Researcher: The surface this antibody Fv covers includes the target's N-terminal tail, a nearby loop and adjoining strands. The target is a ChsH2 C-terminal OB-fold domain-containing protein from Chloroflexota.

Its sequence is: MTIKKIVSVDPSRFKLNEVNPDEFKLIGYTCNECDIFIFGPATNCQKCTNADVTPVDFSGDATLHSYTLIKVAPAGWIGATPYILAEAELSEGPHVLAEIIGVDFDDLSVGIPLKIAYVIHDSDKVATAVYKWQVSK

The starting binder is: VH: QVQLQQSGGGSVKPGGSLKLSCSASGFDVKNYYMSWVRQTPEKRLEWVASMDQSGTTYYPDTVKGRFTISRDTVKNIVYLQMSSLRSEDTAMYYCVRSSTNSVYWGQGTTVTVSS VL: DVLLTQTPLSLPVSLGEQASISCRSSQSLLDSDGDNWLEWYLQKPGQSPKLLIYKASNRVSGVPDRFSGSGSGTDFTLKISRVEAEDLGIYYCFQNEHRPYTFGGGTKLEIK

In silico complex, binder last:
């Protein structure tokens, strides 16, 4: 049986291969003038305003920069509560907020290695891929 | 190359239990919709279990409460735990991987339930 | 439950002839996006089933263009424009719009 199309929750930040779900990347841009990286969509460098930016795929490797336990979810949250919101620093520099999964709150510490992953929301063949952080193995 | 290698079939008496295994290679089972489909001796095909990418499971009423689909994402294996087996559960059991435009079937594993 | 009724149950043909297989569903398989969740499978002797057609009319990569699917809602047809020996086996329609997901009873394509 075939399934419905797997779509990214935000295609401007998280790229999927619709045929091969194992191929996925966080995406953004690099500035060719000042060498900074920008997570997500950009037409100009946010530091130097130059329009010479080039699309880039990020490695998905990061370190945990900060985190908090969310006990009362905002409107529209479809996951469980409590959940852990993580700010991860990509190896390329930008910070990316996402839920961290597969780990207990008390086992986290700043600086641990993370890897990008995704989960599917609202599924029975309906597939919205939502990027999440996991502790690197 | 995508492969689904099945094992764990056999003969069992009514009321017995079996656990089928589906070892996957060439892809990560956590990222795919996985199913079990059986084929009766009369060649009828019947869907019996699915697990979506988020780990949610689905069953027809004919097996609900008796069969459990599960996975080990470290070993990259999908399982079908079958309990309270009946003669009508006698079939070839197929592990199935689904995508938007392709479907892969394992080689099948025979389960025979007889006195 | 959705009942899929295939006709005929057995279809003897000569090589090179056209074959046509019907699948009728007891409920509409059309979703809110306009897609028909009807699939066609071929099971050759001694093999696992293989997907030929998905969403009623889309051929899977590598399936010859002599296979075509058509229909919408409740009435669906698989056509083989020129039957070859490798096309012999049992054809199943399948629906995955409504749980429980169900197969048709099968149509055996065989040489006269």
């Amino acid at each position: 049986m075939t399934i419905k199309k797997i779509v990214s929750v935000d295609p401007s930040r998280f790229k999927l291969n619709e045929v091969n779900p194992d191929e996925f990347k966080l995406i953004g841009y690099t500035c060719n003038e000042c060498d900074i990286f920008i997570f997500g969509p950009a037409t100009n460098c946010q530091k130097c305003t130059n329009a010479d930016v080039t699309p880039v795929d990020f490695s998905g490797d990061a370190t945990l920069h900060s985190y908090t336990l969310i006990k009362v979810a905002p409107a529209g949250w479809i996951g469980a509560t409590p959940y852990i919101l993580a700010e991860a620093e990509l190896s390329e520099g930008p910070h990316v907020l996402a839920e961290i999964i597969g780990v207990d709150f008390d086992d986290l510490s700043v600086g641990i290695p993370l890897k990008i992953a995704y989960v599917i929301h609202d599924s029975d063949k309906v597939a919205t891929a939502v990027y999440k952080w996991q502790v690197s193995k | 190359q995508v492969q689904l290698q099945q094992s764990g079939g056999g003969s069992v008496k009514p009321g017995g239990s079996l656990k089928l295994s589906c070892s996957a290679s060439g892809f990560d089972v956590k990222n795919y919709y996985m199913s079990w489909v059986r084929q009766t001796p009369e060649k009828r095909l019947e869907w019996v279990a699915s697990m979506d990418q988020s780990g949610t499971t689905y069953y027809p009423d004919t097996v609900k409460g008796r069969f459990t689909i599960s996975r080990d994402t470290v070993k990259n294996i999908v399982y079908l735990q079958m309990s309270s087996l009946r003669s009508e559960d006698t079939a070839m059991y197929y592990c199935v991987r689904s995508s938007t435009n392709s479907v892969y079937w394992g080689q099948g594993t025979t389960v025979t339930v007889s006195s | 439950d959705v009942l899929l009724t295939q006709t005929p149950l057995s279809l003897p043909v000569s090589l090179g002839e056209q074959a046509s297989i019907s699948c009728r569903s007891s409920q509409s398989l059309l979703d809110s996006d306009g897609d028909n969740w009807l699939e066609w499978y071929l099971q050759k002797p001694g093999q696992s089933p293989k997907l030929l057609i998905y969403k009623a009319s889309n051929r899977v990569s590598g399936v010859p263009d002599r296979f075509s699917g058509s229909g919408s809602g409740t009435d669906f047809t698989l056509k083989i424009s020129r039957v070859e020996a490798e096309d012999l086996g049992i054809y199943y329609c399948f629906q995955n719009e409504h749980r429980p997901y169900t197969f048709g009873g099968g149509t055996k394509l065989e040489i006269k």

Modeller: Every structure and outcome here comes from prediction, with no measured affinity behind it. HC and LC mark the binder's heavy and light chains, each numbered sequentially. Target Met1, Thr2 and Ile3 lie between these chains, while CDR-H1 meets target Asn20, Pro21 and Asp22.

Researcher: The first step changes LC asparagine 96 to tyrosine and LC arginine 99 to tyrosine, in CDR-L3. The asparagine hydrogen-bonds to the target's Thr2 backbone, and the arginine grazes target Asp124. Is this variant affinity-enhancing, affinity-reducing or neutral?

Modeller: Affinity-reducing, by prediction, so the starting design remains the parent sequence, the one we build on. The variant cannot be placed reliably, and neither mutation can be blamed individually.

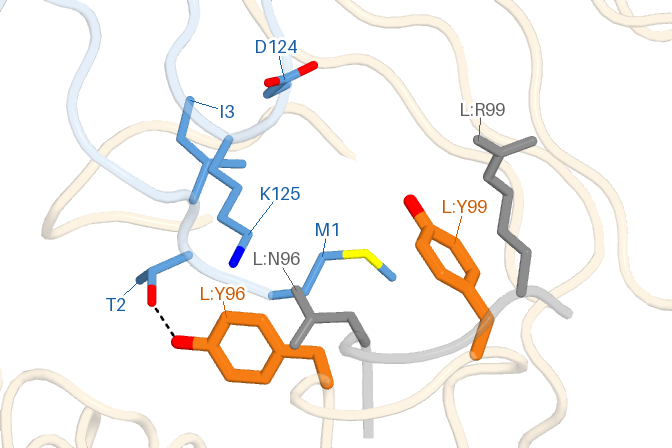
LC asparagine 96 to tyrosine and arginine 99 to tyrosine near target Thr2 and Asp124, with old side chains gray, new ones orange and target residues blue. These views use one predicted model apiece and draw its polar contacts as dashes; the text goes by what most predictions agree on, which may be fewer bonds.

Researcher: HC Ser54, in CDR-H2, only brushes target Ile120. Is HC serine 54 to methionine an improvement?

Modeller: No, it's a predicted step backward, and serine stays. The binding geometry is uncertain, so contacts offer no explanation.

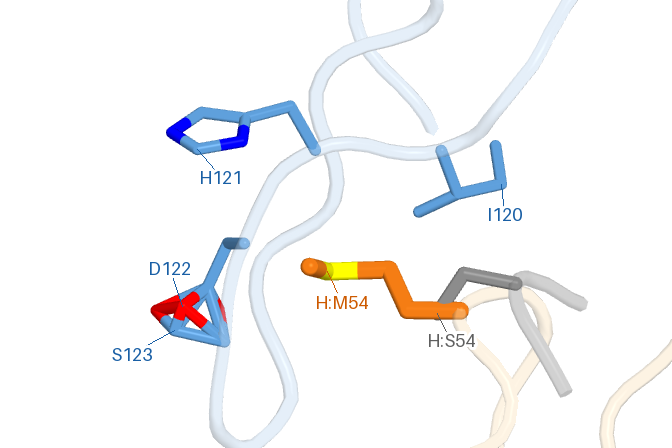
HC serine 54 to methionine, with target Ile120 through Ser123.

Researcher: Take HC aspartate 28 to serine with LC tyrosine 101 to phenylalanine. The CDR-H1 aspartate hydrogen-bonds through its backbone to target Asp22, a like charge, and the CDR-L3 tyrosine rests against target Met1. Does the variant retain, exceed or fall short of the parent's binding?

Modeller: It retains it in the prediction, and neither mutation is kept. The backbone bond and the ring's packing both survive, suggesting that the HC carboxylate and LC hydroxyl are dispensable.

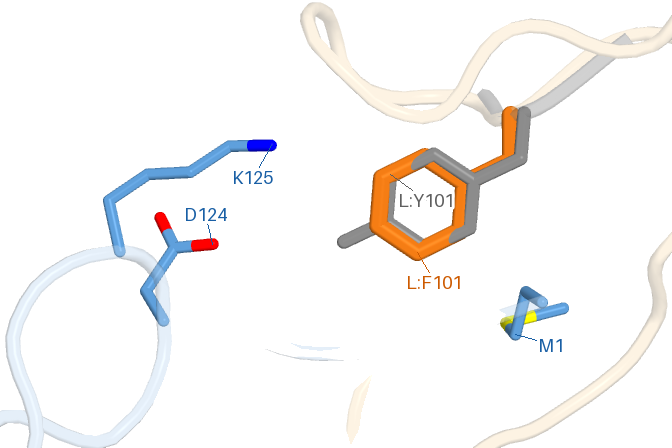
LC tyrosine 101 to phenylalanine, with target Met1, Asp124 and Lys125.

Researcher: HC Asn101, in CDR-H3, has only glancing contact with target Thr2. Does HC asparagine 101 to tyrosine make a stronger or weaker binder?

Modeller: Stronger, as modelled, and this becomes the parent sequence. The tyrosine lies against target Glu18 and hydrogen-bonds to it, while HC Thr100 gains a bond to the target's Lys4 backbone. The longer side chain probably helps by reaching a polar partner that asparagine misses.

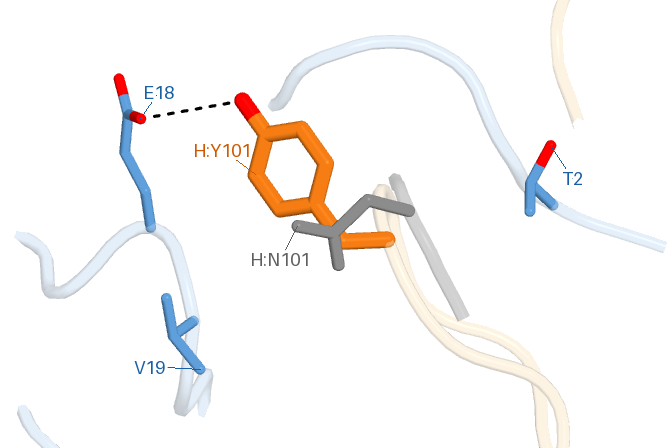
HC asparagine 101 to tyrosine, with target Thr2, Glu18 and Val19.

Researcher: LC Trp37, in CDR-L1, covers target Ile3 and Lys4. Does LC tryptophan 37 to tyrosine leave binding better or worse?

Modeller: Far worse, by prediction, so tryptophan stays. Tyrosine keeps target Lys4 but loses Ile3. A new salt bridge from LC Asp31 to target Lys4 apparently cannot replace the larger ring's hydrophobic cover.

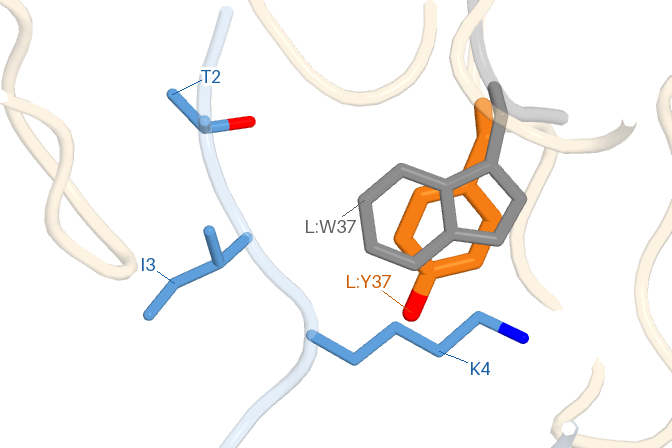
LC tryptophan 37 to tyrosine, with target Thr2, Ile3 and Lys4.

Researcher: HC Ser102, in CDR-H3, just skims target Thr2. Tell me if HC serine 102 to lysine compromises binding.

Modeller: Yes, predicted binding is badly compromised, and the mutation is dropped. No dependable arrangement emerges. A long, charged side chain may not fit this part of the loop, but that is conjecture.

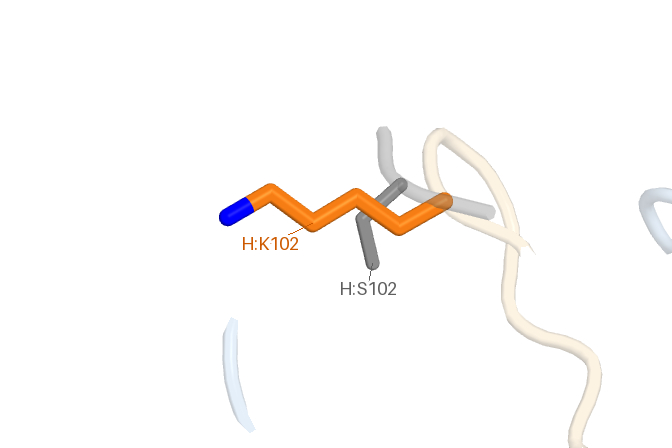
HC serine 102 to lysine, with no target residue close enough to draw.

Researcher: Now pair HC aspartate 28 to threonine with LC asparagine 96 to glutamine. The old residues hydrogen-bond to target Asp22 and the target's Thr2 backbone, respectively. How would you classify the effect on affinity?

Modeller: As enhancing, in the prediction, and both enter the parent sequence. Those bonds persist, the glutamine adds packing against target Met1, and LC Glu39 gains a bond to that residue's backbone, though HC Ser98 and LC Tyr101 lose their packing there. Threonine removes a negative charge beside target Asp22. Either the extra reach or the reduced repulsion could contribute.

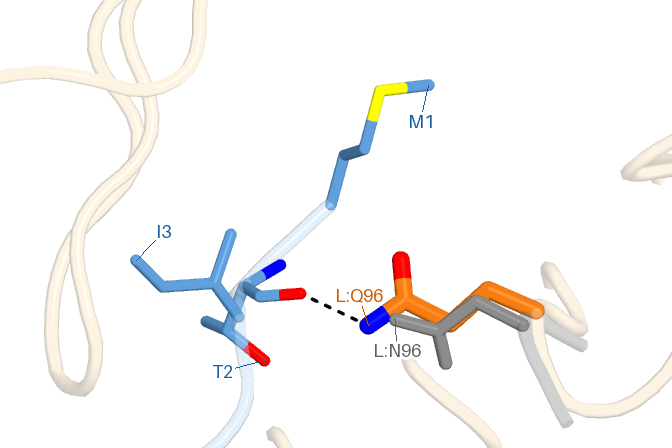
LC asparagine 96 to glutamine, with target Met1, Thr2 and Ile3.

Researcher: HC Gln53, in CDR-H2, leans on target Ile120. Does HC glutamine 53 to tryptophan improve on the parent sequence?

Modeller: No, it's a large predicted setback, and it isn't adopted here. The ring reaches target Ile3 and Ile6 as well as Ile120, while HC Asn31 loses its packing against target Pro21. That loss may matter, but the contacts don't readily explain so large a drop.

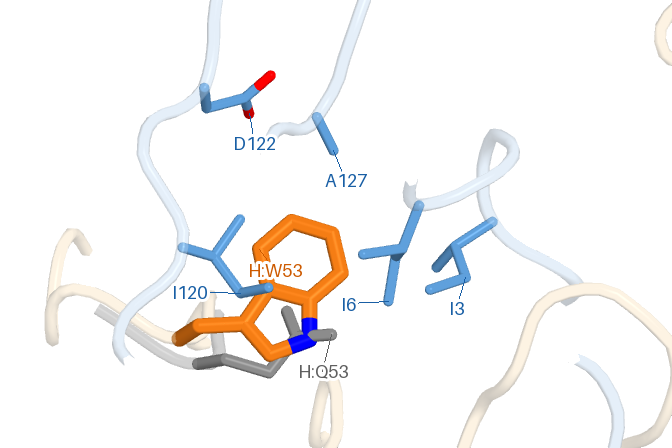
HC glutamine 53 to tryptophan, with target Ile3, Ile6 and Ile120.

Researcher: HC Tyr32, in CDR-H1, sits against target Pro21. Does HC tyrosine 32 to leucine retain, exceed or fall short of the parent's binding?

Modeller: It falls far short in the model, so tyrosine remains. Leucine still meets target Pro21, but neighbouring HC Asn31 lets go of target Pro21 and Asp22, even as HC Thr28 gains contact with the latter. The aromatic ring may help position the loop.

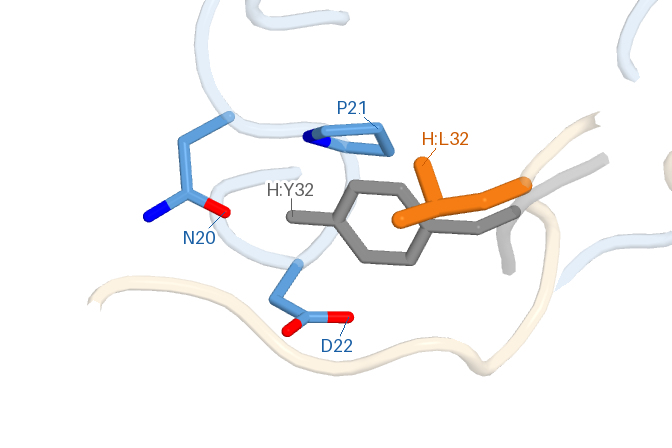
HC tyrosine 32 to leucine, with target Asn20, Pro21 and Asp22.

Researcher: HC Phe27, in the same loop, hardly reaches target Asp22. Is the binder stronger or weaker with HC phenylalanine 27 to leucine?

Modeller: Much weaker, as computed, and the parent sequence stands. Leucine's contact is equally marginal, so the interface gives no explanation. Phenylalanine may support the loop from within the antibody.

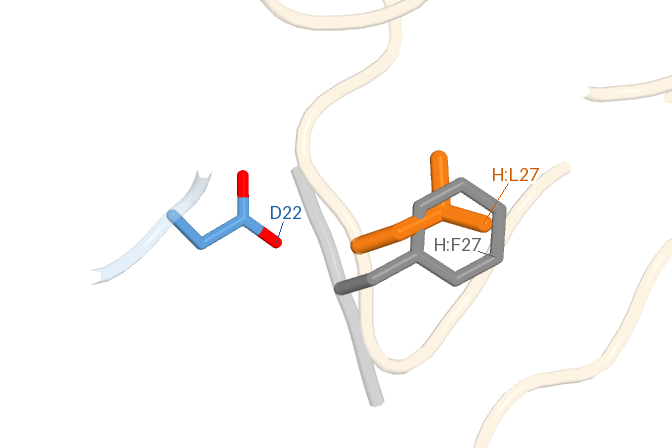
HC phenylalanine 27 to leucine, with target Asp22.

Researcher: HC Asn31, also in CDR-H1, contacts target Pro21 and Tyr118 and hydrogen-bonds to target Asp22. Is binding better or worse after HC asparagine 31 to tyrosine?

Modeller: Far better, by prediction, giving a new parent sequence. The ring nestles against target Pro21, Asp22, Phe24 and Tyr118. HC Thr28 and Tyr32 gain hydrogen bonds to target Asp22, and HC Lys30 bonds to target Gln134. A broad ring probably suits this patch of proline and aromatics, and may settle the surrounding loop.

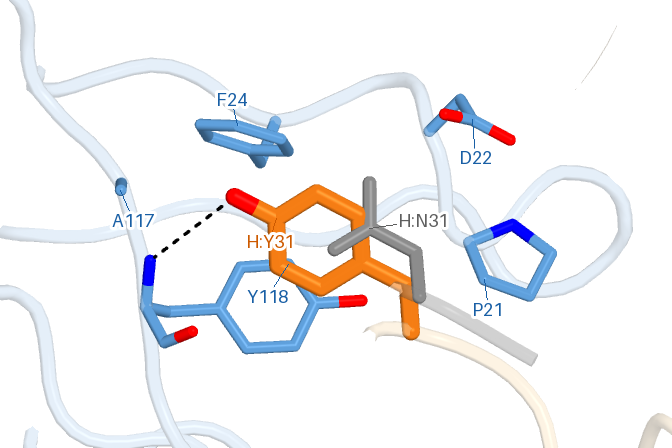
HC asparagine 31 to tyrosine, with target Pro21, Asp22, Phe24 and Tyr118.

Researcher: Consider HC phenylalanine 27 to lysine with HC serine 98 to methionine. The phenylalanine grazes target Asp22, and the CDR-H3 serine hydrogen-bonds to the target's Met1 backbone. Does this compromise binding?

Modeller: Yes, severely in the prediction, and both are discarded. Methionine trades the hydrogen bond for packing against target Met1 and Ile3, and HC Thr28 loses a bond to target Asp22. The cause could be the lost backbone partner, a disturbed CDR-H1, or both.

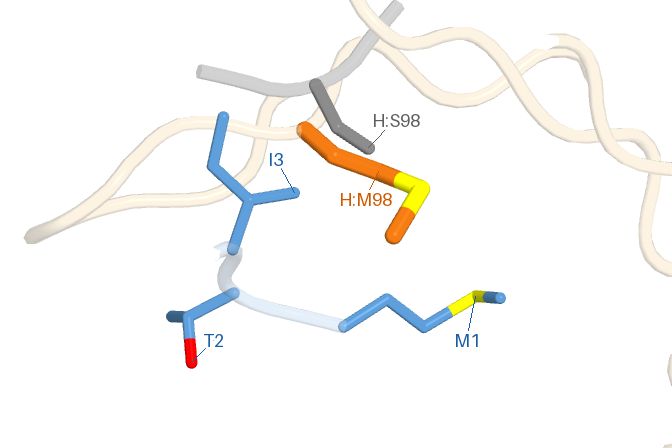
HC serine 98 to methionine, with target Met1, Thr2 and Ile3.

Researcher: HC Tyr31 lies against target Pro21, Asp22, Phe24 and Tyr118. Classify HC tyrosine 31 to aspartate as affinity-enhancing, affinity-reducing or neutral.

Modeller: Strongly affinity-reducing, as modelled, so tyrosine stays. There is no trustworthy placement to inspect, but aspartate removes the ring and would plausibly repel target Asp22.

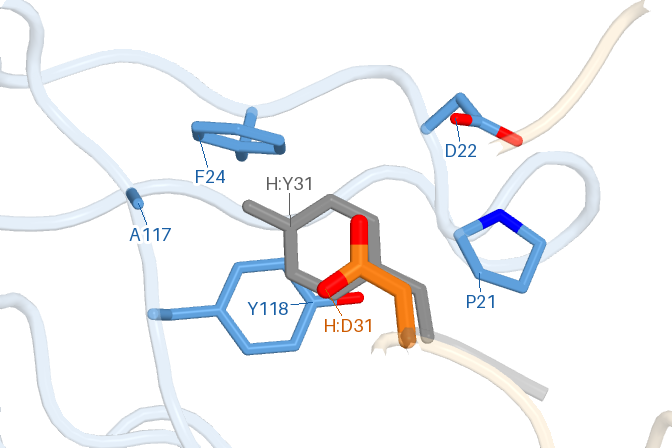
HC tyrosine 31 to aspartate, overlaid on the earlier design's pose, with target Pro21, Asp22, Phe24 and Tyr118.

Researcher: This step combines HC tyrosine 33 to tryptophan, HC glutamine 53 to tryptophan, LC aspartate 33 to isoleucine and LC tyrosine 54 to glutamine. HC Tyr33, in CDR-H1, contacts target Ile3, and HC Gln53 contacts target Ile120. LC Asp33, in CDR-L1, has no steady target partner, while framework LC Tyr54 meets target Thr2. Is it an improvement?

Modeller: Yes, a predicted improvement, and all four join the parent sequence. HC Trp33 keeps target Ile3, and HC Trp53 spreads across target Ile3, Ile6, Ile120, Asp122 and Ala127. LC Gln54 adds a hydrogen bond to target Thr2, while LC Ile33 only brushes target Lys125. Large rings plausibly suit the isoleucine cluster. Yet HC Trp53 fares badly as a lone mutation, so its effect may depend on these companions or on HC Tyr31, acquired in between. No single mutation earns the credit.

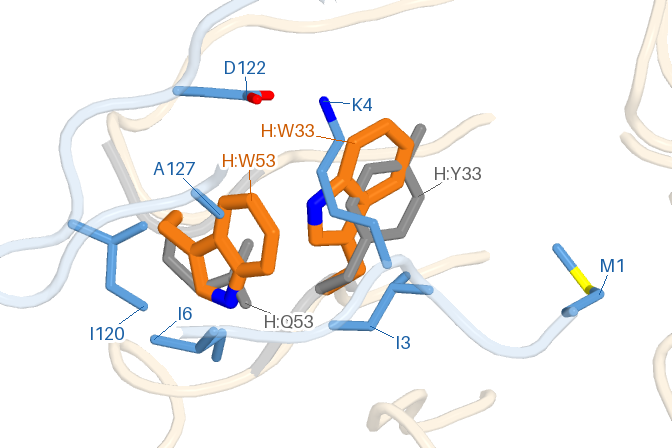
HC glutamine 53 to tryptophan and tyrosine 33 to tryptophan, with target Ile3, Ile6, Ile120, Asp122 and Ala127.

Researcher: LC Ser32, in CDR-L1, skims target Lys125. Does LC serine 32 to arginine retain, exceed or fall short of the parent's binding?

Modeller: It is expected to retain it, and the parent sequence is unchanged. Arginine finds no lasting target contact, so it probably points into solvent.

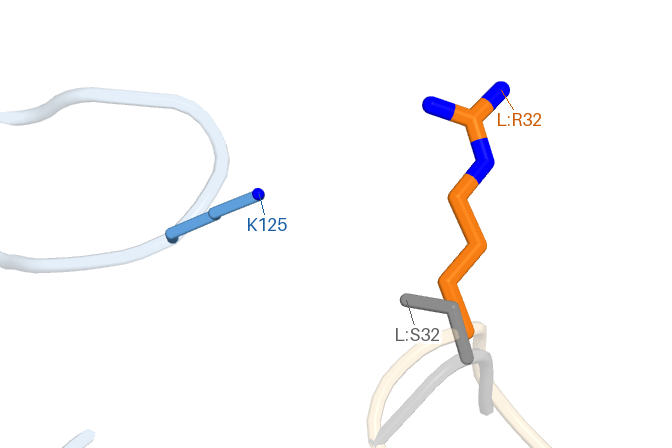
LC serine 32 to arginine, with target Lys125.

Researcher: Take HC tyrosine 31 to glycine, HC serine 98 to glycine, HC valine 103 to aspartate and LC glutamine 96 to aspartate. The tyrosine covers the patch around target Pro21 and bonds to the target's Tyr118 backbone. The others, in CDR-H3 and CDR-L3, hold target Met1 and Thr2 between them. Stronger or weaker?

Modeller: Much weaker, by prediction, and none is kept. The complex cannot be modelled with confidence. Stripping side chains and putting charges beside the target's methionine could both hurt, but their shares are inseparable.

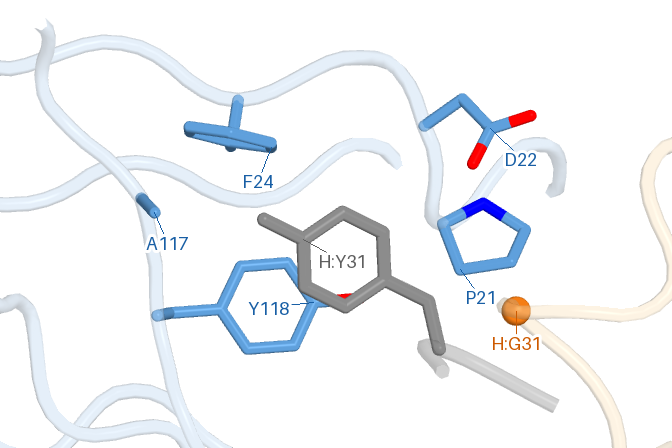
HC tyrosine 31 to glycine, with target Pro21, Asp22, Phe24 and Tyr118.

Researcher: HC Tyr32 now rests on target Pro21 and hydrogen-bonds to target Asp22. Does HC tyrosine 32 to asparagine leave binding better or worse?

Modeller: Far worse, as computed, so tyrosine stays. Asparagine scarcely reaches either residue, HC Tyr31 loses its packing against target Asp22, and HC Trp53 loses target Asp122. With leucine also faring poorly, neither hydrophobicity nor polarity alone seems to replace tyrosine.

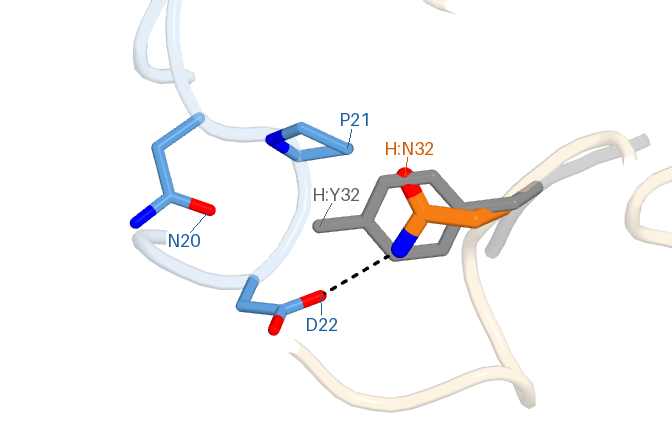
HC tyrosine 32 to asparagine, with target Asn20, Pro21 and Asp22.

Researcher: Which design is best overall?

Modeller: The one carrying HC Thr28, Tyr31, Trp33, Trp53 and Tyr101 with LC Ile33, Gln54 and Gln96. Its predicted binding is far better than the starting design's, and its interface is modelled with confidence.

Its sequence is: VH: QVQLQQSGGGSVKPGGSLKLSCSASGFTVKYYWMSWVRQTPEKRLEWVASMDWSGTTYYPDTVKGRFTISRDTVKNIVYLQMSSLRSEDTAMYYCVRSSTYSVYWGQGTTVTVSS VL: DVLLTQTPLSLPVSLGEQASISCRSSQSLLDSIGDNWLEWYLQKPGQSPKLLIQKASNRVSGVPDRFSGSGSGTDFTLKISRVEAEDLGIYYCFQQEHRPYTFGGGTKLEIK

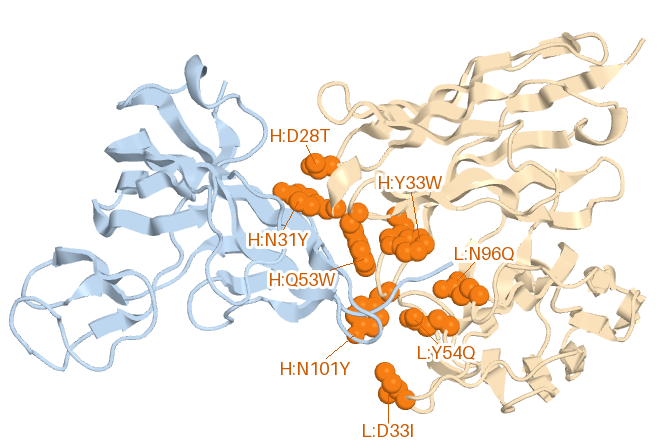
The final complex, with the target pale blue, the binder pale orange and side chains that differ from the start as orange spheres.

Researcher: What does this target want from a binder?

Modeller: The predictions favor a pocket that grips both the side chains and the backbone of the target's tail. HC Val37, HC Val103 and LC Phe94 give target Met1 nonpolar surroundings. HC Ser98, Ser99 and Thr100, with LC Glu39, Tyr41 and Gln96, hydrogen-bond to the tail's backbone. LC Trp37 and HC Trp33 cover target Ile3, and HC Trp53 extends over the neighbouring isoleucines, though it is favored only in combination.

Beyond the tail, they favor tyrosines: HC Tyr31 on the patch of target Pro21, Phe24 and Tyr118, HC Tyr32 at target Pro21 and Asp22, and HC Tyr101 at target Glu18. They argue against shrinking HC Phe27, Tyr31, Tyr32 or LC Trp37, and against lysine in place of HC Ser102. Less certainly, they disfavor adding acidic side chains beside target Asp22 or Met1, and trading a hydrogen bond to the tail's backbone for bulk.